Engineer: The target is an NADPH-dependent FMN reductase-like domain-containing protein, with this sequence: MILSGSPRKGGNSDTLCDQFMKGAVEAGNKVEKVFVADKKIAPCRACYYCRSHKGACSIKDDMAELLQKMIDADVIVLSSPVYFYSISAQLKAVIDRTVARWLEVKDKEFYYIMTSAEDSDSVMDTTLACFRGYADCVEGAAEKGVIYGKGVYERGEILNKPAMQEAYEMGKSIR

The starting design is a 77-residue minibinder: QSPKEREIARLAREYAKLGAITEGYKPLYYDAAEKEDFARNDQLAQILLDLKHAMKAILRMMAKLEEEVRADRAARQ

Predicted complex (target, then binder):
Amino acid sequence: MILSGSPRKGGNSDTLCDQFMKGAVEAGNKVEKVFVADKKIAPCRACYYCRSHKGACSIKDDMAELLQKMIDADVIVLSSPVYFYSISAQLKAVIDRTVARWLEVKDKEFYYIMTSAEDSDSVMDTTLACFRGYADCVEGAAEKGVIYGKGVYERGEILNKPAMQEAYEMGKSIR
Amino acid sequence: QSPKEREIARLAREYAKLGAITEGYKPLYYDAAEKEDFARNDQLAQILLDLKHAMKAILRMMAKLEEEVRADRAARQ
């Protein structure tokens, strides 16, 4: 499962998701890409409702279906542009809302995709640590790869970067 | 079997023990949640999280020792 946290369809990080998906599908995997900004996913309210309602959230939006797909997936790709050195608000809301059934999200292979306007890997260190922090809470999580799409501002700039081929090859390496 | 390889095996057994303890706490976590004992449920959630962090720490220790064993073998070639 690919979670594209870009606020823009066809943005640089979302384009890397498409390359990853292409490689993974060609390798024979069943792949679903979710463009998170198109989903109605409200922030967690910390209300405890899910604890006493078998993991059902009191917020009736798109998260319940998405969370079930995350539980069923073998591979989770977390993709975000770097905004203020961190994960997009759209993707962070998804991560937080997994708390409803957090013990059921387990035995996952994780891939991380990040893009930044800055042409340095170090600008993405804090975002990578956030992804790794989430994965550290996931039983049986294994980190399988990281893709840095650096030095990209405008839509389409990623097309000329080595990260395009890296994303394709990494997706194709699954299985 | 080198001392490092014996330590890897010991850590693997410790990892398995923590995994079994984790599975023992899950029913207690769900029972407390069902009974709406949220104070106890939060305590059990923290225990489960601490176990996950301890198990990940063991995996990191094993990975470091495995790298050292590979380096030691390479140095003898």
């Amino acid at each position: 499962m690919i979670l594209s946290g870009s606020p823009r369809k066809g943005g640089n990080s979302d384009t890397l998701c498409d390359q990853f998906m292409k490689g993974a599908v060609e390798a024979g995997n069943k792949v679903e890409k979710v463009f998170v900004a198109d989903k109605k996913i409200a922030p967690c309210r910390a209300c405890y409702y899910c604890r006493s309602h078998k993991g059902a959230c009191s917020i009736k939006d798109d998260m319940a279906e998405l969370l079930q797909k995350m539980i069923d997936a073998d591979v989770i790709v977390l993709s975000s542009p770097v905004y203020f050195y961190s994960i997009s608000a759209q993707l962070k809301a998804v991560i937080d809302r997994t708390v409803a059934r957090w013990l059921e999200v387990k035995d996952k292979e994780f891939y991380y995709i990040m893009t930044s306007a800055e042409d340095s890997d170090s600008v993405m260190d804090t975002t990578l640590a956030c992804f790794r922090g989430y994965a550290d809470c996931v039983e049986g999580a294994a980190e399988k790869g990281v893709i840095y799409g650096k030095g990209v501002y405008e839509r389409g700039e990623i097309l000329n970067k080595p990260a395009m081929q890296e994303a394709y090859e990494m997706g194709k390496s699954i299985r | 079997q080198s001392p490092k390889e014996r330590e890897i095996a010991r850590l693997a057994r410790e990892y398995a023990k923590l995994g079994a303890i984790t599975e023992g706490y899950k029913p207690l976590y769900y029972d407390a949640a069902e009974k709406e004992d949220f104070a106890r449920n939060d305590q059990l959630a923290q225990i489960l999280l601490d176990l996950k962090h301890a198990m990940k720490a063991i995996l990191r220790m094993m990975a470091k020792l495995e790298e050292e064993v590979r380096a030691d073998r390479a140095a003898r070639q």

Where do they meet?

Analyst: Binder helix 1 lies against target R51, W102 and L103, and reaches target K106 and E139. Helix 2 runs from target Y48, R51 and S52 to a helix end and loop at target A135 to A141. I mark target residues as such, and all others are the binder's. The structures are computed rather than measured, as is every verdict on whether a mutation strengthens, weakens or maintains binding.

Engineer: Each step is compared with the parent, the best design so far. What does K52I do?

Analyst: It improves predicted binding and becomes the parent. On helix 2, the lysine rests against target C137 and E139 without forming a salt bridge. Isoleucine keeps the contact with target E139, while K26 gains one with target L103 and Y29 and Y30 lose some of theirs. The position may suit a nonpolar side chain better than a charge that is costly to remove from water.

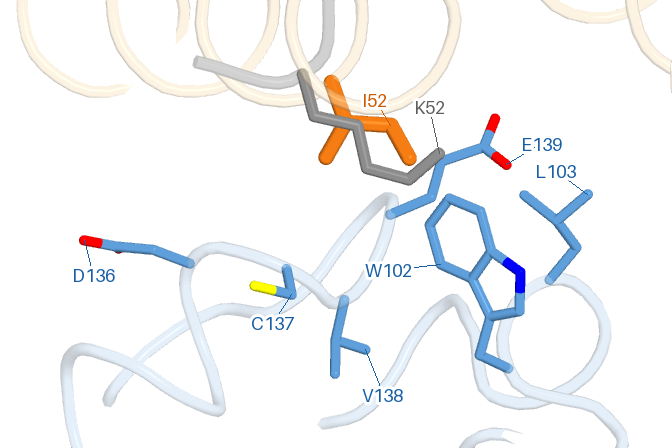
K52I beside target C137 and E139, with the old side chain gray, the new one orange and target residues blue. These views use one predicted model apiece and draw its polar contacts as dashes; the text follows the consensus of the predictions, so the two can differ.

Engineer: And A71R?

Analyst: Predicted binding is unchanged, so the parent stays. Position 71 lies far along helix 2, where neither alanine nor arginine makes lasting contact with the target.

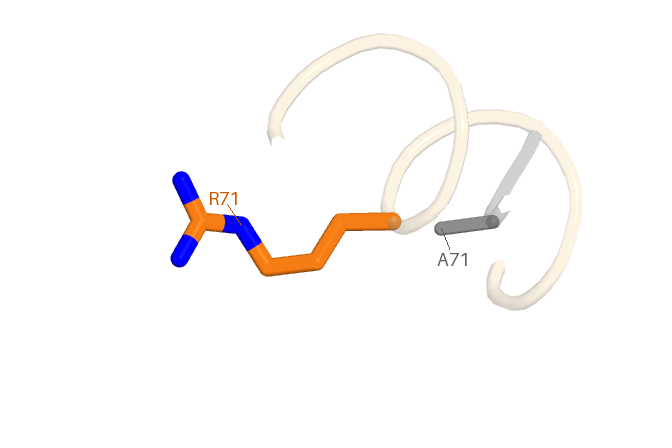
A71R, with no target residue near enough to draw.

Engineer: How does A33V+F38W+H53Y fare?

Analyst: It underperforms badly in silico. In the parent, A33 meets target R51, F38 meets target Y48 and S52, and H53 meets target D136. The variant cannot be placed reliably, so its contacts are unknown. Every replacement is larger, which suggests crowding, but I cannot single one out.

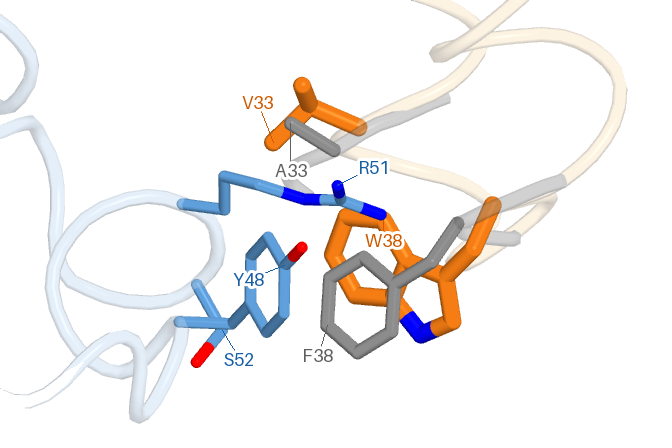
F38W and A33V near target Y48, R51 and S52.

Engineer: What about N41E?

Analyst: The modelled interaction gets weaker. N41, on helix 2, hydrogen-bonds to target R51, whereas glutamate lies against that arginine and forms a salt bridge. That looks favorable, so the contacts do not explain the loss.

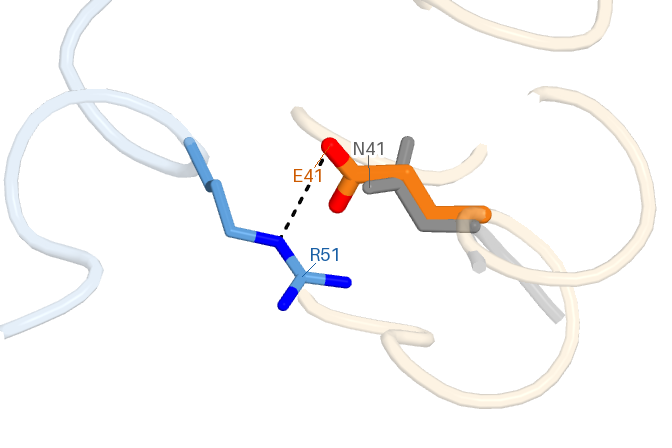
N41E next to target R51.

Engineer: What happens with A33G?

Analyst: It outperforms the parent in silico and is carried forward. The alanine on helix 1 presses against target R51, while glycine only grazes target R51 and S52. N41 now nestles against that arginine and E34 forms a salt bridge with target K54, although E36 eases off target S52. Removing the methyl group may give the arginine room to settle.

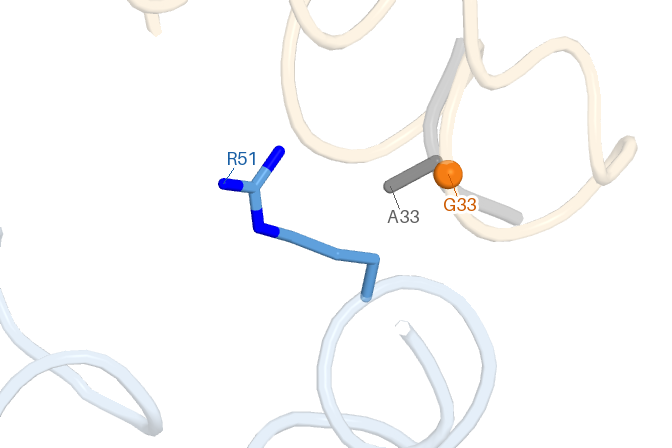
A33G next to target R51.

Engineer: Where does F38I+L49H+I52M land?

Analyst: Predicted binding is greatly reduced. Isoleucine loses the ring's contacts with target Y48, R51 and S52. Histidine only brushes target W102 and C137, where leucine sits snugly, while methionine keeps target E139 and adds target W102. Lost nonpolar packing along helix 2 is a plausible cause, though the mutations are not separated.

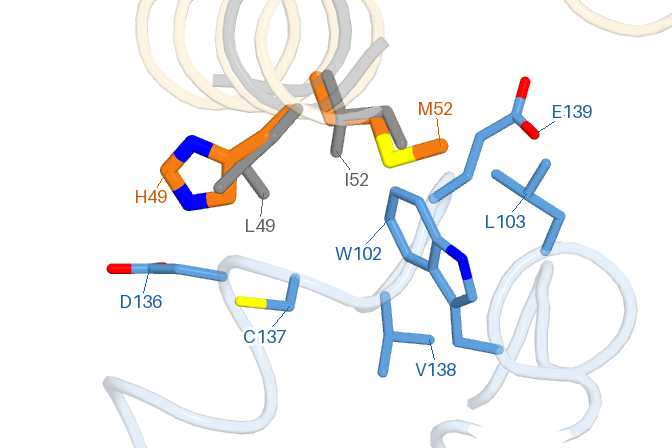
I52M and L49H near target W102, C137 and E139.

Engineer: Does L48I make a difference?

Analyst: It performs about like the parent in silico and is not kept. Both isomers reach target L103 from helix 2. Isoleucine also touches target W102, and K56 gains a hydrogen bond to the backbone of target V138, with no evident benefit.

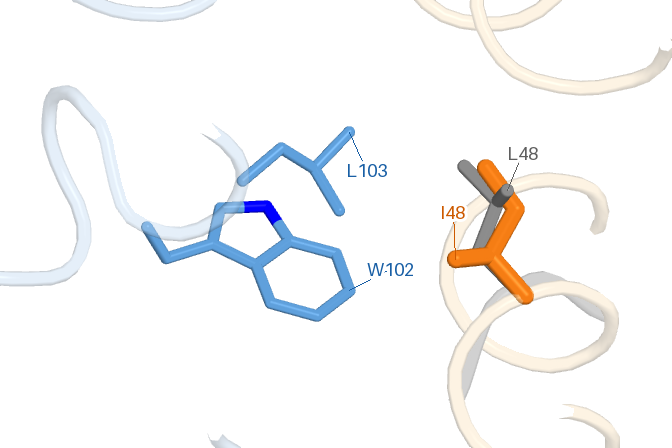
L48I beside target W102 and L103.

Engineer: How about E36G+A54I+K56N?

Analyst: The modelled interaction gets stronger, making this the new parent. K56 forms a salt bridge with target D136 and a hydrogen bond to the backbone of target A135. Asparagine instead bonds to the backbone of target D136, V138 and G140. Nearby, I52 gains contact with target C137, M55 with target E139, and L59 with target G140.

A short amide can both donate and accept hydrogen bonds, and may let helix 2 sit closer to this loop. G36, in the binder's loop, gives up a faint contact with target S52, and position 54 has no stable contact before or after. Either could still act indirectly, so the credit belongs to the set.

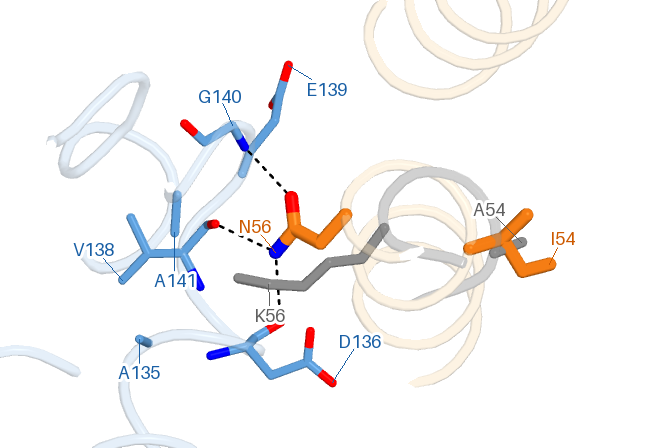
K56N and A54I with the target stretch from A135 to A141.

Engineer: What comes of K26R+Y30Q+E34Q?

Analyst: This helix 1 combination underperforms in silico. Arginine keeps the salt bridge with target E139 and adds a hydrogen bond to the backbone of target L103, still close to the positive target K106. Q30 loses tyrosine's light touch on target L103 and E104. Q34 trades the salt bridge with target K54 for simple contact and a bond to the backbone of target S52. With gains and losses mixed, the cause is unclear.

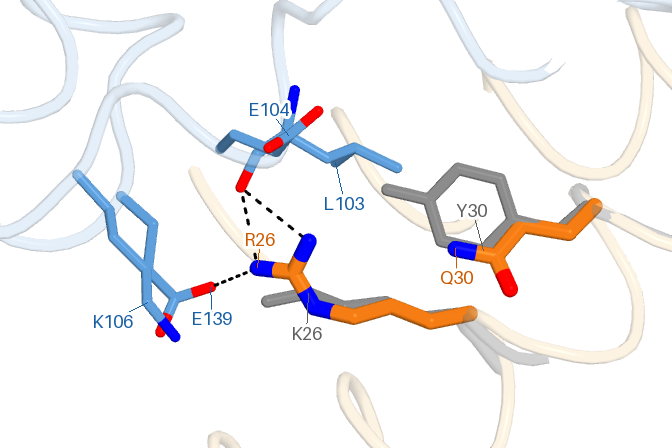
K26R and Y30Q near target L103, E104, K106 and E139.

Engineer: And N41S?

Analyst: Predicted binding holds level, and the parent stays. Serine keeps a hydrogen bond to target R51 without asparagine's packing, while Y29 comes into contact with that arginine. A smaller neutral polar group seems adequate.

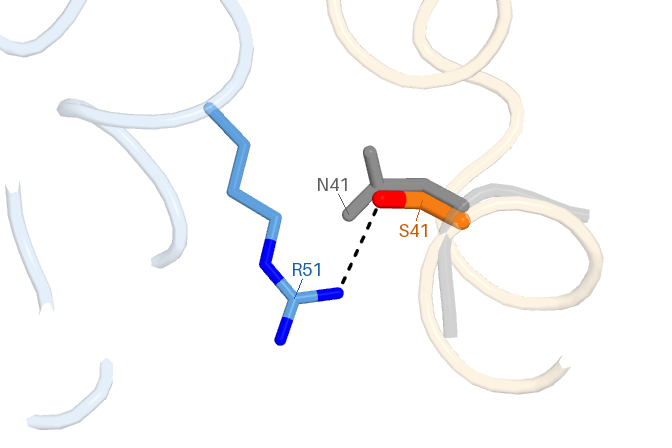
N41S beside target R51.

Engineer: What does Y29I+N56K+L59S do?

Analyst: The modelled interaction gets much weaker. I29 still touches target L103 but cannot make tyrosine's hydrogen bond to target W102. Lysine bonds to the backbone of target A135 and V138, giving up the bonds to target D136 and G140, and serine loses leucine's contact with target G140. D42 also parts from target Y48. Both helices lose contacts, so the damage may be shared.

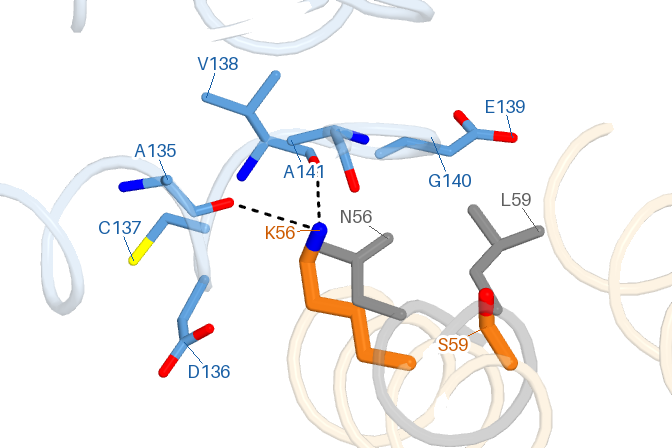
N56K and L59S near target A135, D136, V138 and G140.

Engineer: E34R reverses a charge. What follows?

Analyst: There is no real change in predicted binding, so E34 remains. Its salt bridge with target K54 disappears, and arginine only skims target R51 and S52. That bridge appears dispensable, so it probably does not account for the gain from A33G.

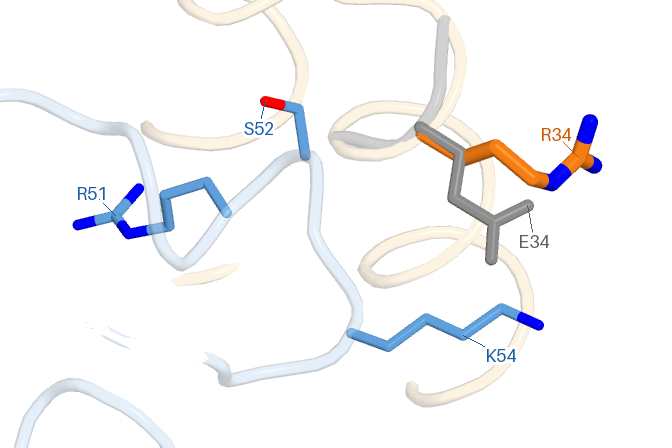
E34R near target R51, S52 and K54.

Engineer: How does Y30L+L48I+N56V compare?

Analyst: Predicted binding is reduced. Valine rests on target D136, but its side chain cannot make asparagine's hydrogen bonds to the target backbone. L30 loses the slight contact with target L103 and E104, I48 again adds target W102, and E23 loses its salt bridge with target K106. Since L48I alone is neutral in an earlier parent, suspicion falls on the other two, especially N56V.

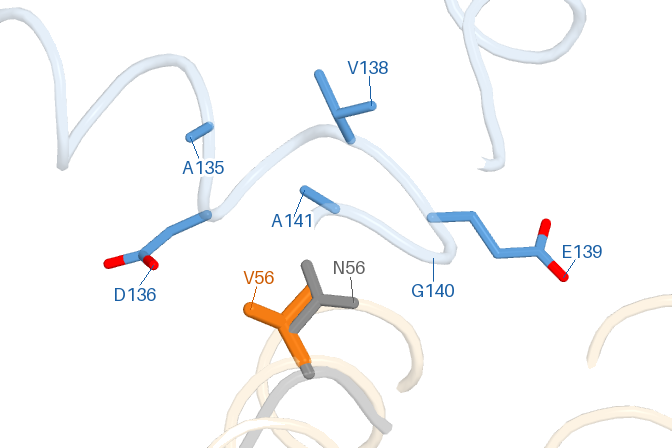
N56V beside target D136, V138 and G140.

Engineer: What about N41H?

Analyst: It roughly matches the parent in silico and is not adopted. Histidine lies against target R51 without the hydrogen bond, and D42 loses its contacts with target Y48. Neither interaction looks essential. Of the single mutations at 41, only glutamate does harm, perhaps because it puts another negative charge beside D42.

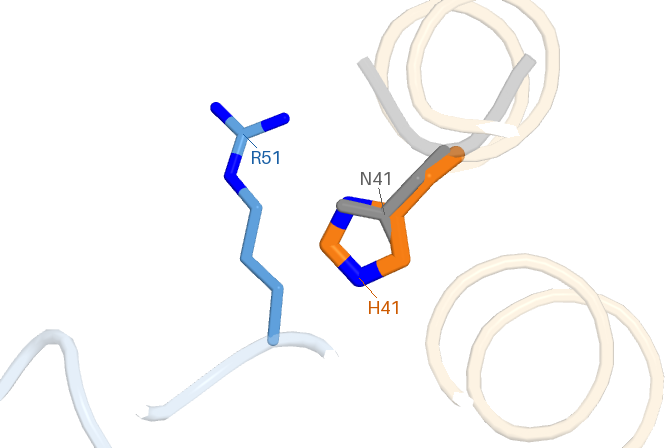
N41H next to target R51.

Engineer: And E23Y+D42V+R60N?

Analyst: It underperforms by a wide margin in silico, with no trustworthy bound arrangement to inspect. In the parent, E23 forms a salt bridge with target K106, D42 with target R51, and R60 with target D136. The mutations remove all these charges, suggesting that the pairings matter collectively without showing which matters most.

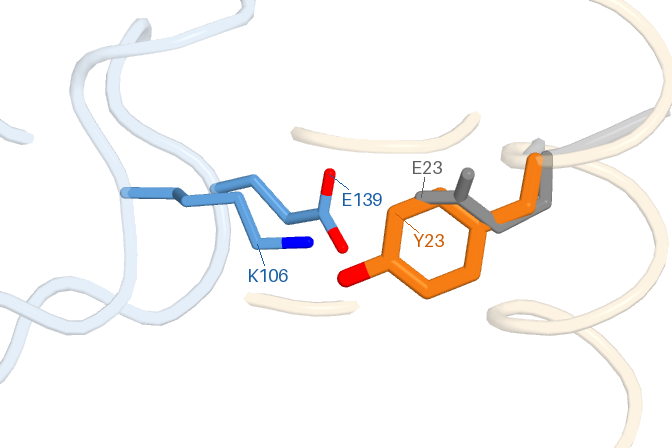
E23Y near target K106 and E139, with the variant laid onto the parent's pose.

Engineer: What is the effect of G33L?

Analyst: The modelled interaction weakens. Leucine presses on target R51, which glycine hardly reaches. F38 gains a backbone hydrogen bond to that arginine but leaves target Y48 and S52, and N41 loses its packing. Glycine ranks above both alanine and leucine, consistent with bulk here disturbing the fit around target R51.

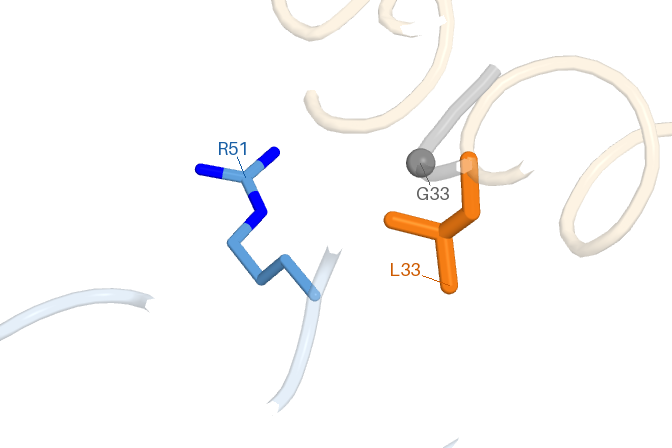
G33L beside target R51.

Engineer: How does F38M do?

Analyst: Predicted binding is about the same, and F38 stays. The ring, early in helix 2, covers target Y48, R51 and S52, whereas methionine only grazes the latter two, and D42 loses hold of target Y48. The contacts do not explain this tolerance, but an aromatic ring is apparently not required.

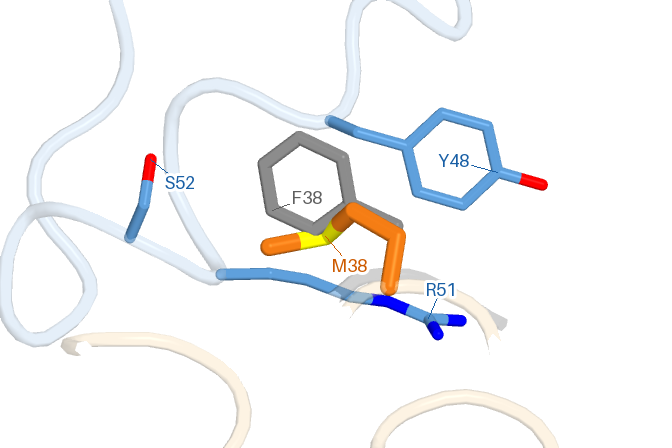
F38M near target Y48, R51 and S52.

Engineer: What happens with F38L+N41Q+I52D?

Analyst: It reduces predicted binding. L38 replaces the ring's packing with a backbone hydrogen bond to target R51, while Q41 preserves asparagine's contacts. Aspartate loses target C137 and brings a negative charge up to target E139. The hydrogen bonds of N56 shift, and D42 leaves target Y48. Repulsion at 52 is a reasonable inference, though this step does not isolate it.

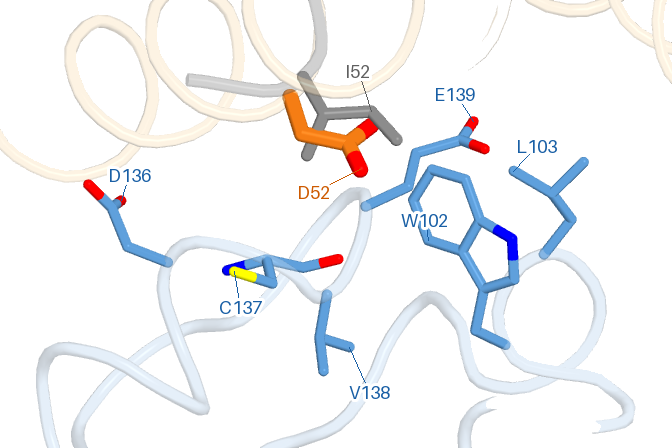
I52D beside target C137 and E139.

Engineer: Which design ranks highest overall?

Analyst: The one carrying A33G+E36G+K52I+A54I+K56N. It far outperforms the start in silico, and its interface is predicted with confidence. Its sequence is: QSPKEREIARLAREYAKLGAITEGYKPLYYDAGEKGDFARNDQLAQILLDLIHIMNAILRMMAKLEEEVRADRAARQ

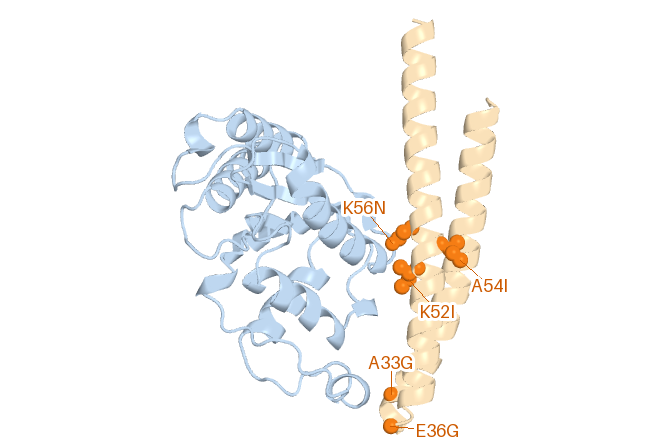
The final complex, with the target pale blue, the binder pale orange and side chains that differ from the start as orange spheres.

Engineer: So what does this target want from a binder?

Analyst: Along target D136 to G140, the predictions favor nonpolar packing combined with hydrogen bonds to the backbone. That means isoleucine at 52 and a short amide, asparagine, at 56, flanked by M55 and L59. Around target W102 and L103, the best design places tyrosine at 29 and aliphatic side chains at 48 and 49. Near target R51, the predictions favor glycine at 33, a neutral polar residue at 41, and phenylalanine or methionine at 38. E23, D42 and R60 supply complementary charges.

The preferences at 33, 41 and 52 rest on single mutations, while those at 29, 49, 56 and 59, and for the charge pairs, come only from combinations. Positions 34 and 71 tolerate arginine. The predictions argue against bulk at 33, glutamate at 41, a charge at 52, giving up the amide at 56, and stripping several salt bridges or nonpolar contacts at once.